# An antibody Fv at the surface of ribosomal protein bS16

## The starting interface

The starting design is an antibody Fv that meets its target, the bacterial small ribosomal subunit protein bS16, mainly through its heavy-chain loops. All structures and binding effects described here are computed, not measured. Residues are numbered sequentially along each chain, without an antibody numbering scheme.

Target sequence: MVKIRLKRMGKKRKPFYHVVVADARTARDGKIIDKVGTYDPMTTPSTINIDLEKVTTWIKNGAKPTETAKKLIDIAEKAGK

Starting design: VH: QVQLQQPGTDLVKPGASVKLSCKASGYAIILAFIHWVKQRPGQGLEWIGNILGLDGTINQNEKFKNKATLTVDKSSSTAYMHLSSLTSEDSAVYYCAIWFDDDSYWGQGTTLTVSS VL: DIVMTQSQKFMSTSVGDRVSVTCKASQNINNNVAWYQQKPGQSPKALIYSASTRLSGVPDRFTGSGSGTDFTLTISDVQSEDLTEYFCEQNYDGRYTFGGGTKLEIK

Structure prediction before any mutation:
Amino acid sequence: MVKIRLKRMGKKRKPFYHVVVADARTARDGKIIDKVGTYDPMTTPSTINIDLEKVTTWIKNGAKPTETAKKLIDIAEKAGK
Amino acid sequence: QVQLQQPGTDLVKPGASVKLSCKASGYAIILAFIHWVKQRPGQGLEWIGNILGLDGTINQNEKFKNKATLTVDKSSSTAYMHLSSLTSEDSAVYYCAIWFDDDSYWGQGTTLTVSS
Amino acid sequence: DIVMTQSQKFMSTSVGDRVSVTCKASQNINNNVAWYQQKPGQSPKALIYSASTRLSGVPDRFTGSGSGTDFTLTISDVQSEDLTEYFCEQNYDGRYTFGGGTKLEIK
């Protein structure tokens, strides 16, 4: 099963996230299949960048977003980007 | 829409501790930094610190490092601020706030009174 | 820490006027400034973020400008409900600092 989830990048006290596609059986810090976006919670307001075409394609191909990834995707879709 | 719920008042004695709460709706507690802000009567706004529910990241004003401890309980969608060794200088309104989805949301504030 | 200075604590103005509230940062913070309005007994309300971007529902008579160290909130056609207190805030490095506040009063 392929998931769309957040992968923490960045440093201690400076969180930054990649939104990634990975096999559900892979460890959290393990190999990713694709990168579909970023999330920076440190900015005011927070910065969401999602490649909605990639995300749509992966979901059509059976990828399942985690609850957190789903919320970011929904926000990006509402912004009409 | 994000809503932040805070108790309206709390009365405590000098030297005690208190745990102030801020309950957030939806995923805001996880995705956004929850900020805590102090305002003494007739005075300005003072940033205490923030915490991110996603990973527990804390940033804090050095002035409050030995006064305030910030935590988040993801299961109850509640942020907490523990204030220790209370004095009359800690009597203030304490707000929680977030910046999320191109908007800003503030709790109604908890009025803390430190009195014998 | 980055200090935000609002040099005027009080400003007098009249309904219909144009007034500018200023804020100075102790270092370059690019456009990482927000402006807040606070009415007595109420929580602060954000007006502007990123120095010049108005939040939804904020009247267009509120305009933010500036970058680097000098920032301005301008209120055109001042209304009676605008005669309250304004704070700037830096948010450059994930640590926040408020200015001391500027209270607008009726002339």
């Amino acid at each position: 099963m392929v998931k769309i989830r957040l992968k923490r990048m960045g440093k201690k006290r400076k969180p930054f996230y990649h939104v990634v596609v990975a096999d559900a059986r892979t460890a959290r810090d393990g190999k990713i299949i694709d990168k579909v976006g970023t999330y920076d919670p440190m900015t005011t307001p927070s910065t969401i960048n999602i490649d909605l075409e990639k995300v749509t394609t992966w979901i059509k191909n059976g990828a399942k977003p985690t609850e957190t990834a789903k919320k970011l995707i929904d926000i990006a879709e509402k912004a009409g980007k | 829409q994000v809503q932040l719920q805070q108790p309206g008042t709390d009365l405590v004695k000098p030297g005690a501790s208190v745990k102030l709460s801020c309950k957030a709706s939806g995923y805001a507690i996880i995705l956004a930094f929850i900020h805590w802000v102090k305002q003494r009567p007739g005075q300005g706004l003072e940033w205490i610190g923030n915490i991110l529910g996603l990973d527990g990241t804390i940033n804090q004003n050095e002035k409050f490092k030995n006064k305030a401890t910030l935590t988040v309980d993801k299961s109850s969608s509640t942020a907490y601020m523990h204030l220790s060794s209370l004095t009359s200088e800690d009597s203030a309104v304490y707000y929680c706030a977030i910046w999320f989805d191109d908007d800003s949301y503030w709790g109604q504030g908890t009025t803390l009174t430190v009195s014998s | 820490d980055i200090v935000m200075t609002q040099s005027q604590k009080f400003m007098s103005t009249s309904v219909g006027d144009r007034v500018s509230v200023t804020c100075k940062a102790s270092q370059n913070i690019n456009n990482n400034v927000a402006w807040y309005q606070q009415k007595p007994g109420q929580s602060p309300k954000a007006l502007i973020y990123s120095a010049s971007t108005r939040l939804s529902g904020v009247p267009d008579r509120f305009t933010g400008s500036g970058s680097g160290t000098d920032f301005t909130l301008t209120i055109s056609d001042v209304q009676s409900e605008d005669l309250t207190e304004y704070f700037c805030e830096q948010n450059y490095d994930g640590r926040y600092t408020f200015g001391g506040g500027t209270k607008l009063e009726i002339k």

In CDR-H1, heavy-chain Y27 and L31 lie against the target's helical residues E67, K71 and L72, and the L31 backbone hydrogen-bonds to target Y39. Heavy-chain F33 and L52 cover target P15 and P41. In CDR-H2, heavy-chain L54 and D55 face the target's strands, where D55 forms a salt bridge with R8. Heavy-chain F100, in CDR-H3, reaches target I75, while heavy-chain W99 and light-chain Y49, N91 and Y96 gather around target T44 and P45.

Each mutant is compared with the parent sequence, meaning the best design up to that point.

## CDR-H2 and the target's strands

The first mutant combines heavy-chain L54V+I58T with light-chain N91Q. In the parent, L54 rests against target L6, Y17 and Y39, I58 grazes target R13, and N91 touches target T44. The bottom line on these edits is poorer predicted binding. V54 retains only target Y17, whereas T58 and Q91 keep their predecessors' contacts. Elsewhere, heavy-chain F33 loses target P15 and heavy-chain D102 gains target P45. Valine may be too short for the hydrophobic patch on the strands, although no edit is isolated here.

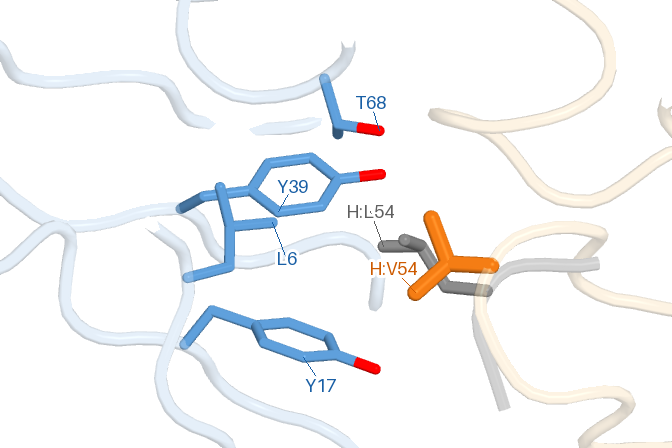
Heavy-chain L54V beside target L6, Y17, Y39 and T68, with the old side chain gray, the new one orange and target residues blue. Dashes in these pictures mark polar contacts in a single prediction; the text follows the consensus of the predictions, so the two can differ.

Heavy-chain L54I is next, together with light-chain N32Y+N91D. L54 and N91 start with the same contacts as before, and N32 has no stable partner. After these edits, the predicted affinity is far lower. The model cannot place the Fv reliably, so no new contacts can be read. Isoleucine branches closer to the backbone than leucine, and aspartate brings a charge next to target T44, but either explanation is conjecture.

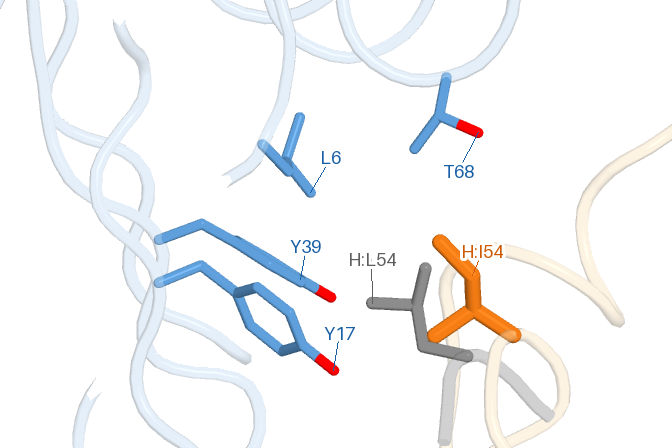
Heavy-chain L54I, overlaid on the earlier design's pose, with target L6, Y17, Y39 and T68.

## The margins of CDR-H3 and CDR-L3

Heavy-chain D103A replaces a CDR-H3 aspartate that makes no lasting contact with the target. This mutant is likely a better binder than the parent, according to the prediction, and becomes the parent sequence. A103 has no steady partner either, so the contacts do not explain the gain. Removing a charge from the acidic run of heavy-chain D101 to D103 may change how the loop settles.

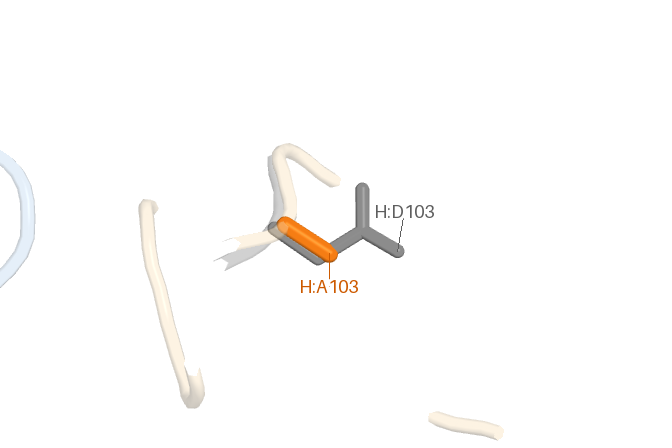
Heavy-chain D103A, with no target residue near enough to be drawn.

Light-chain G94S adds a side chain in CDR-L3, where the glycine only brushes target M42. The net result is poorer predicted binding. S94 brushes M42 just as lightly, which leaves the loss unexplained at the interface. Glycine permits backbone angles that serine disfavors, and the loop may rely on them.

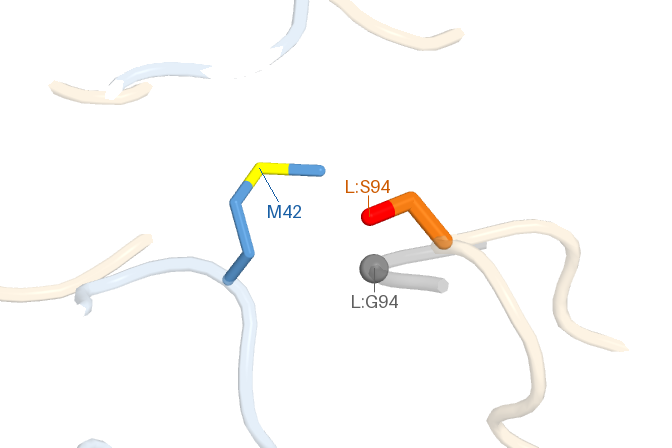
Light-chain G94S next to target M42.

## CDR-H1 and its neighbors

In the current parent, heavy-chain Y27 lies along target E67, T68 and K71 and hydrogen-bonds to T68. Heavy-chain L54 now touches only target Y17, and heavy-chain T57 meets target R13 and P15. After heavy-chain Y27V+L54F+T57F, the computed affinity is much lower. No dependable pose emerges. The added aromatic rings may crowd CDR-H2 against the target, but their effect cannot be separated from that of shortening heavy-chain position 27.

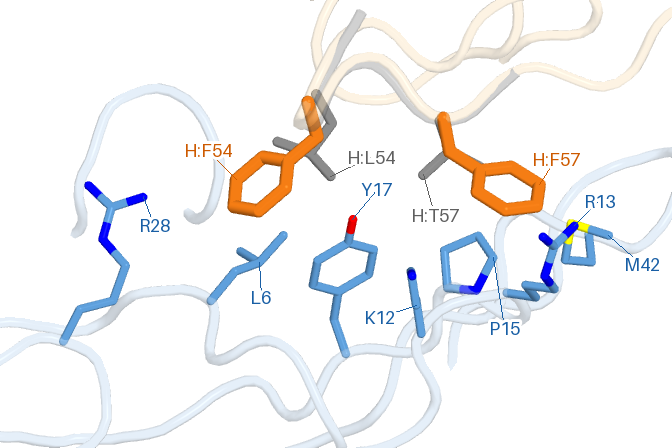
Heavy-chain T57F+L54F among target L6, K12, R13, P15, Y17, R28 and M42.

Another mutant joins heavy-chain Y27L+A32P with light-chain Y96R. Y27 starts with the helix contacts just described, A32 skims target Y39, and Y96 hydrogen-bonds to target T44. The mutant is expected to bind better than the parent, and all three edits are carried forward alongside heavy-chain D103A.

L27 keeps only a glancing contact with target K71, and P32 still skims target Y39. R96 preserves the hydrogen bond to target T44 and also lies against it. Meanwhile, heavy-chain I30 gains target T68, and heavy-chain L54 recovers target L6 and Y39. Proline may stiffen CDR-H1 in a shape that seats these neighbors well, although the credit belongs to the combination. The tyrosine contacts at heavy-chain position 27 appear dispensable in this setting.

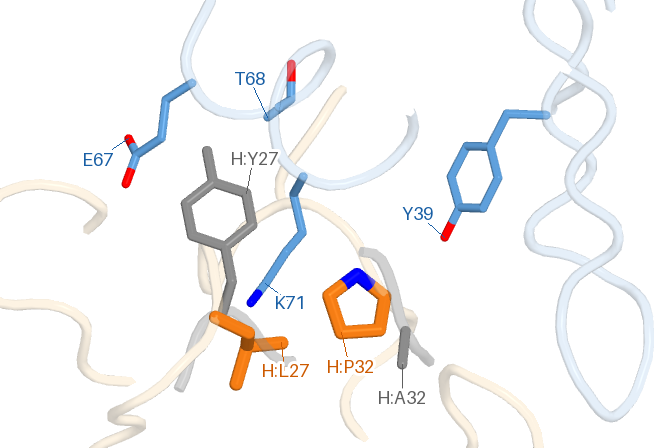
Heavy-chain Y27L+A32P with target Y39, E67, T68 and K71.

## The hydrophobic center

Heavy-chain L31Y+F33L+W99F alters three nonpolar contacts. L31 nestles among target Y39, T68, K71 and L72, F33 spans target P15, P41 and M42, and W99 leans on target T44. Taken together, the edits give far poorer predicted binding.

Y31 keeps the backbone hydrogen bond to target Y39, but its packing shifts to target L72 and I75. L33 retains only target M42. F99 stays on target T44 and adds backbone hydrogen bonding with target S46. Heavy-chain N59 gains a hydrogen bond to the backbone of target R13, and light-chain Y49 reaches target T44. However, heavy-chain I30 loses target T68, and heavy-chain D55 no longer packs against target R8. The new polar contacts apparently cannot make up for the disturbed packing.

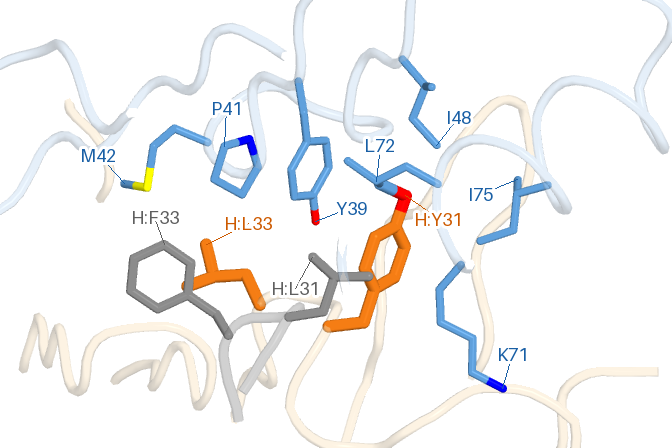
Heavy-chain L31Y+F33L with target Y39, P41, M42, I48, K71, L72 and I75.

Heavy-chain F100D substitutes a carboxylate for the ring that rests on target I75. After this edit, the modelled affinity is far lower. The Fv no longer adopts a trustworthy pose. An isoleucine offers aspartate no polar partner, so the edit probably both removes a hydrophobic contact and places a charge where it is poorly solvated.

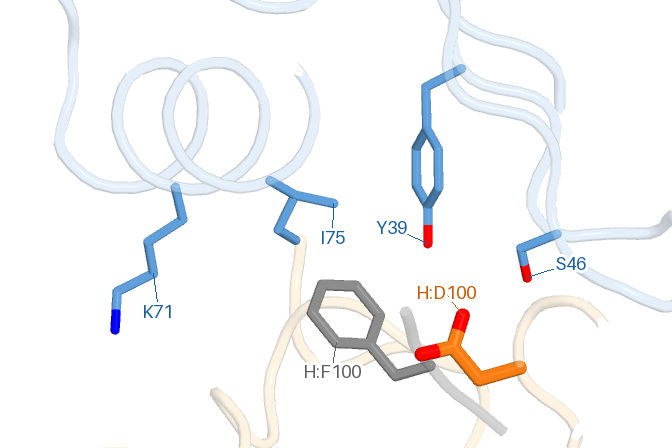
Heavy-chain F100D with target Y39, S46, K71 and I75.

## Around target R8 and Y39

Heavy-chain D55K reverses the charge of a residue that lies against target R8, forms a salt bridge with it and hydrogen-bonds to target Y17. The mutant is predicted to be a much poorer binder than the parent. Its placement is too uncertain to describe. Lysine cannot pair with arginine and is probably repelled by this basic stretch of the target.

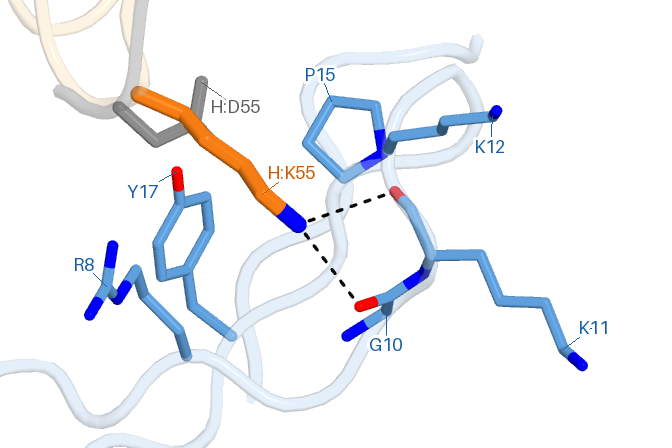
Heavy-chain D55K with target R8, G10, K11, K12, P15 and Y17.

Heavy-chain L27S+L52A+D55N changes a leucine that grazes target K71, a leucine that covers target P15 and P41, and the aspartate paired with target R8. The overall result is much weaker predicted binding. The model settles on no clear arrangement. Alanine would leave the prolines less covered and asparagine cannot form a salt bridge, though the share of each edit is unknown.

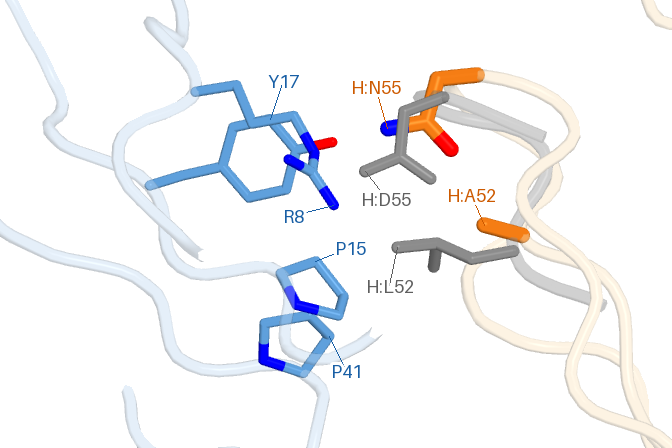
Heavy-chain D55N+L52A, superimposed on the earlier design's pose, with target R8, P15, Y17 and P41.

Heavy-chain L31Y then appears alone, replacing the leucine seated among target Y39, T68, K71 and L72. After this edit, the predicted affinity is far lower. Y31 keeps the backbone hydrogen bond to target Y39, still touches T68, K71 and L72, and adds a hydrogen bond to the T68 backbone. It loses the packing against Y39, however, and heavy-chain I30 again leaves target T68. The site seems to fit leucine better than a larger, polar-tipped ring, and this edit alone could account for much of the loss in heavy-chain L31Y+F33L+W99F.

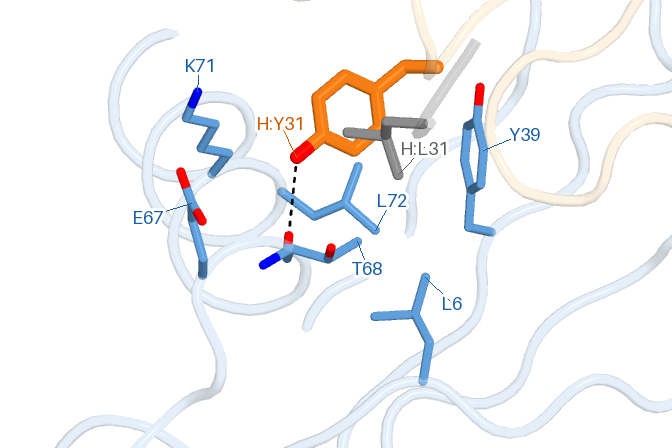
Heavy-chain L31Y with target L6, Y39, E67, T68, K71 and L72.

Heavy-chain D55S puts a small, neutral hydroxyl in place of the carboxylate that engages target R8 and Y17. In the model, this is likely a poorer binder than the parent. S55 only grazes target R8, P15 and Y17, without the salt bridge or hydrogen bond, and heavy-chain T57 loses target R13. The drop is smaller than with lysine, plausibly because serine gives up the attraction without adding repulsion or bulk.

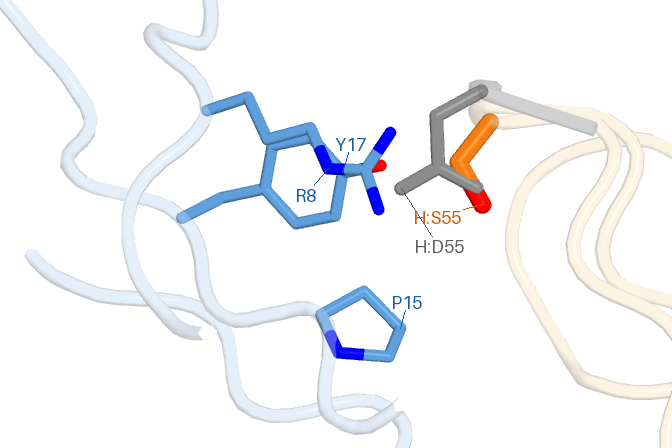
Heavy-chain D55S with target R8, P15 and Y17.

Heavy-chain L31S+D55N+T57Q affects the leucine between target Y39 and the helix, the partner of target R8, and the threonine beside target R13 and P15. On balance, predicted binding is far poorer. No credible pose remains. Losing nonpolar packing and a salt bridge together is a reasonable explanation, but the individual effects are unresolved.

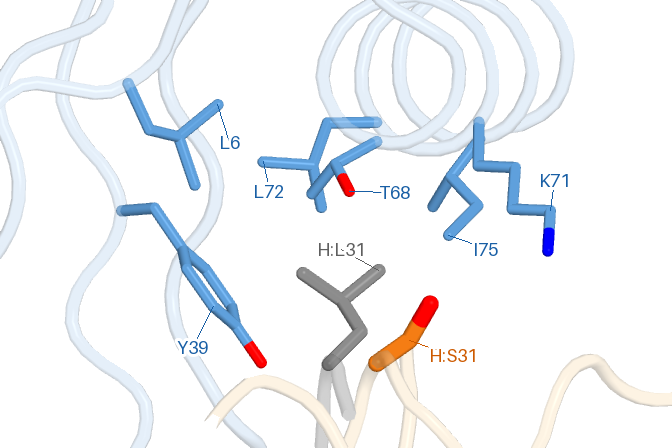
Heavy-chain L31S with target L6, Y39, T68, K71, L72 and I75.

## The target's T44 loop and R8 strand

Light-chain Y49V shrinks a framework residue whose ring rests on target P45. After this edit, the expected affinity is lower. V49 touches both target T44 and P45, and heavy-chain W99 gains a backbone hydrogen bond with target S46, but light-chain N91 loses target T44. These contacts do not clearly explain the decline. A flat aromatic ring may simply cover proline better than valine does.

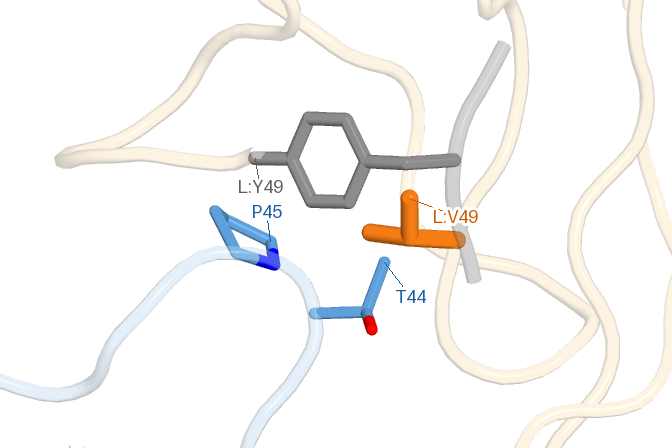
Light-chain Y49V with target T44 and P45.

Heavy-chain D55L puts a nonpolar side chain of similar size in place of the aspartate bonded to target R8 and Y17. The prediction is a far poorer binder than the parent. The model finds no convincing way to dock it. Leucine can supply neither polar interaction, which suggests, in agreement with the other edits here, that this position depends on the carboxylate.

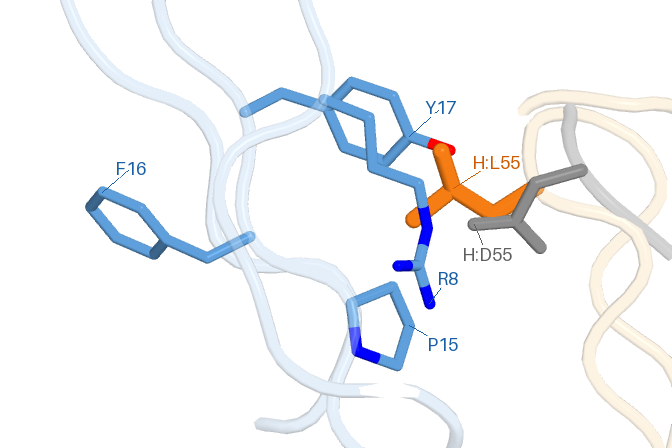
Heavy-chain D55L, placed on the earlier design's pose, with target R8, P15, F16 and Y17.

## The resulting design

The best design overall carries heavy-chain Y27L+A32P+D103A and light-chain Y96R. It is predicted to bind far better than the starting design, although its modelled interface is only moderately confident.

Final design: VH: QVQLQQPGTDLVKPGASVKLSCKASGLAIILPFIHWVKQRPGQGLEWIGNILGLDGTINQNEKFKNKATLTVDKSSSTAYMHLSSLTSEDSAVYYCAIWFDDASYWGQGTTLTVSS VL: DIVMTQSQKFMSTSVGDRVSVTCKASQNINNNVAWYQQKPGQSPKALIYSASTRLSGVPDRFTGSGSGTDFTLTISDVQSEDLTEYFCEQNYDGRRTFGGGTKLEIK

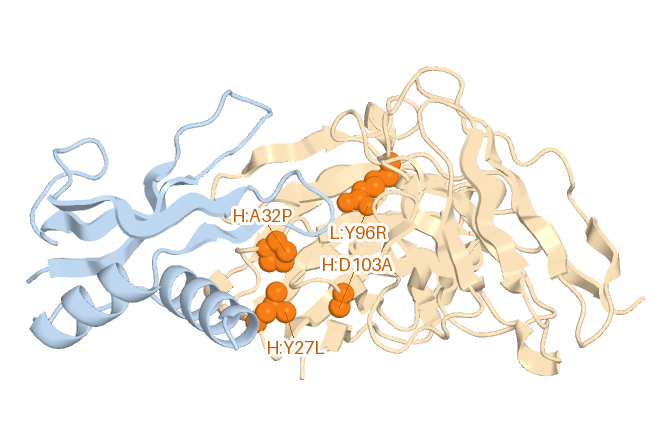
The whole final complex, with the target pale blue, the binder pale orange and side chains that differ from the start shown as orange spheres.

## What bS16 asks of a binder

The predictions favor hydrophobic packing supported by a well-placed salt bridge. Single edits give the clearest evidence: heavy-chain position 55 calls for aspartate against target R8 and Y17, position 31 for leucine between target Y39 and the helix, and position 100 for a nonpolar group such as phenylalanine on target I75. The light chain does better with tyrosine at 49, over target P45, and glycine at 94.

Combined edits suggest, less firmly, keeping heavy-chain F33 and L52 over target P15 and P41, and heavy-chain L54 against target L6, Y17 and Y39. Heavy-chain L27 and P32 with light-chain R96, which hydrogen-bonds to target T44, are favored as a set. Heavy-chain A103 helps without any steady target contact.

The predictions argue against a neutral or positive residue facing target R8, a carboxylate facing target I75, and tyrosine at heavy-chain position 31. They also warn against giving up close nonpolar packing in exchange for extra hydrogen bonds.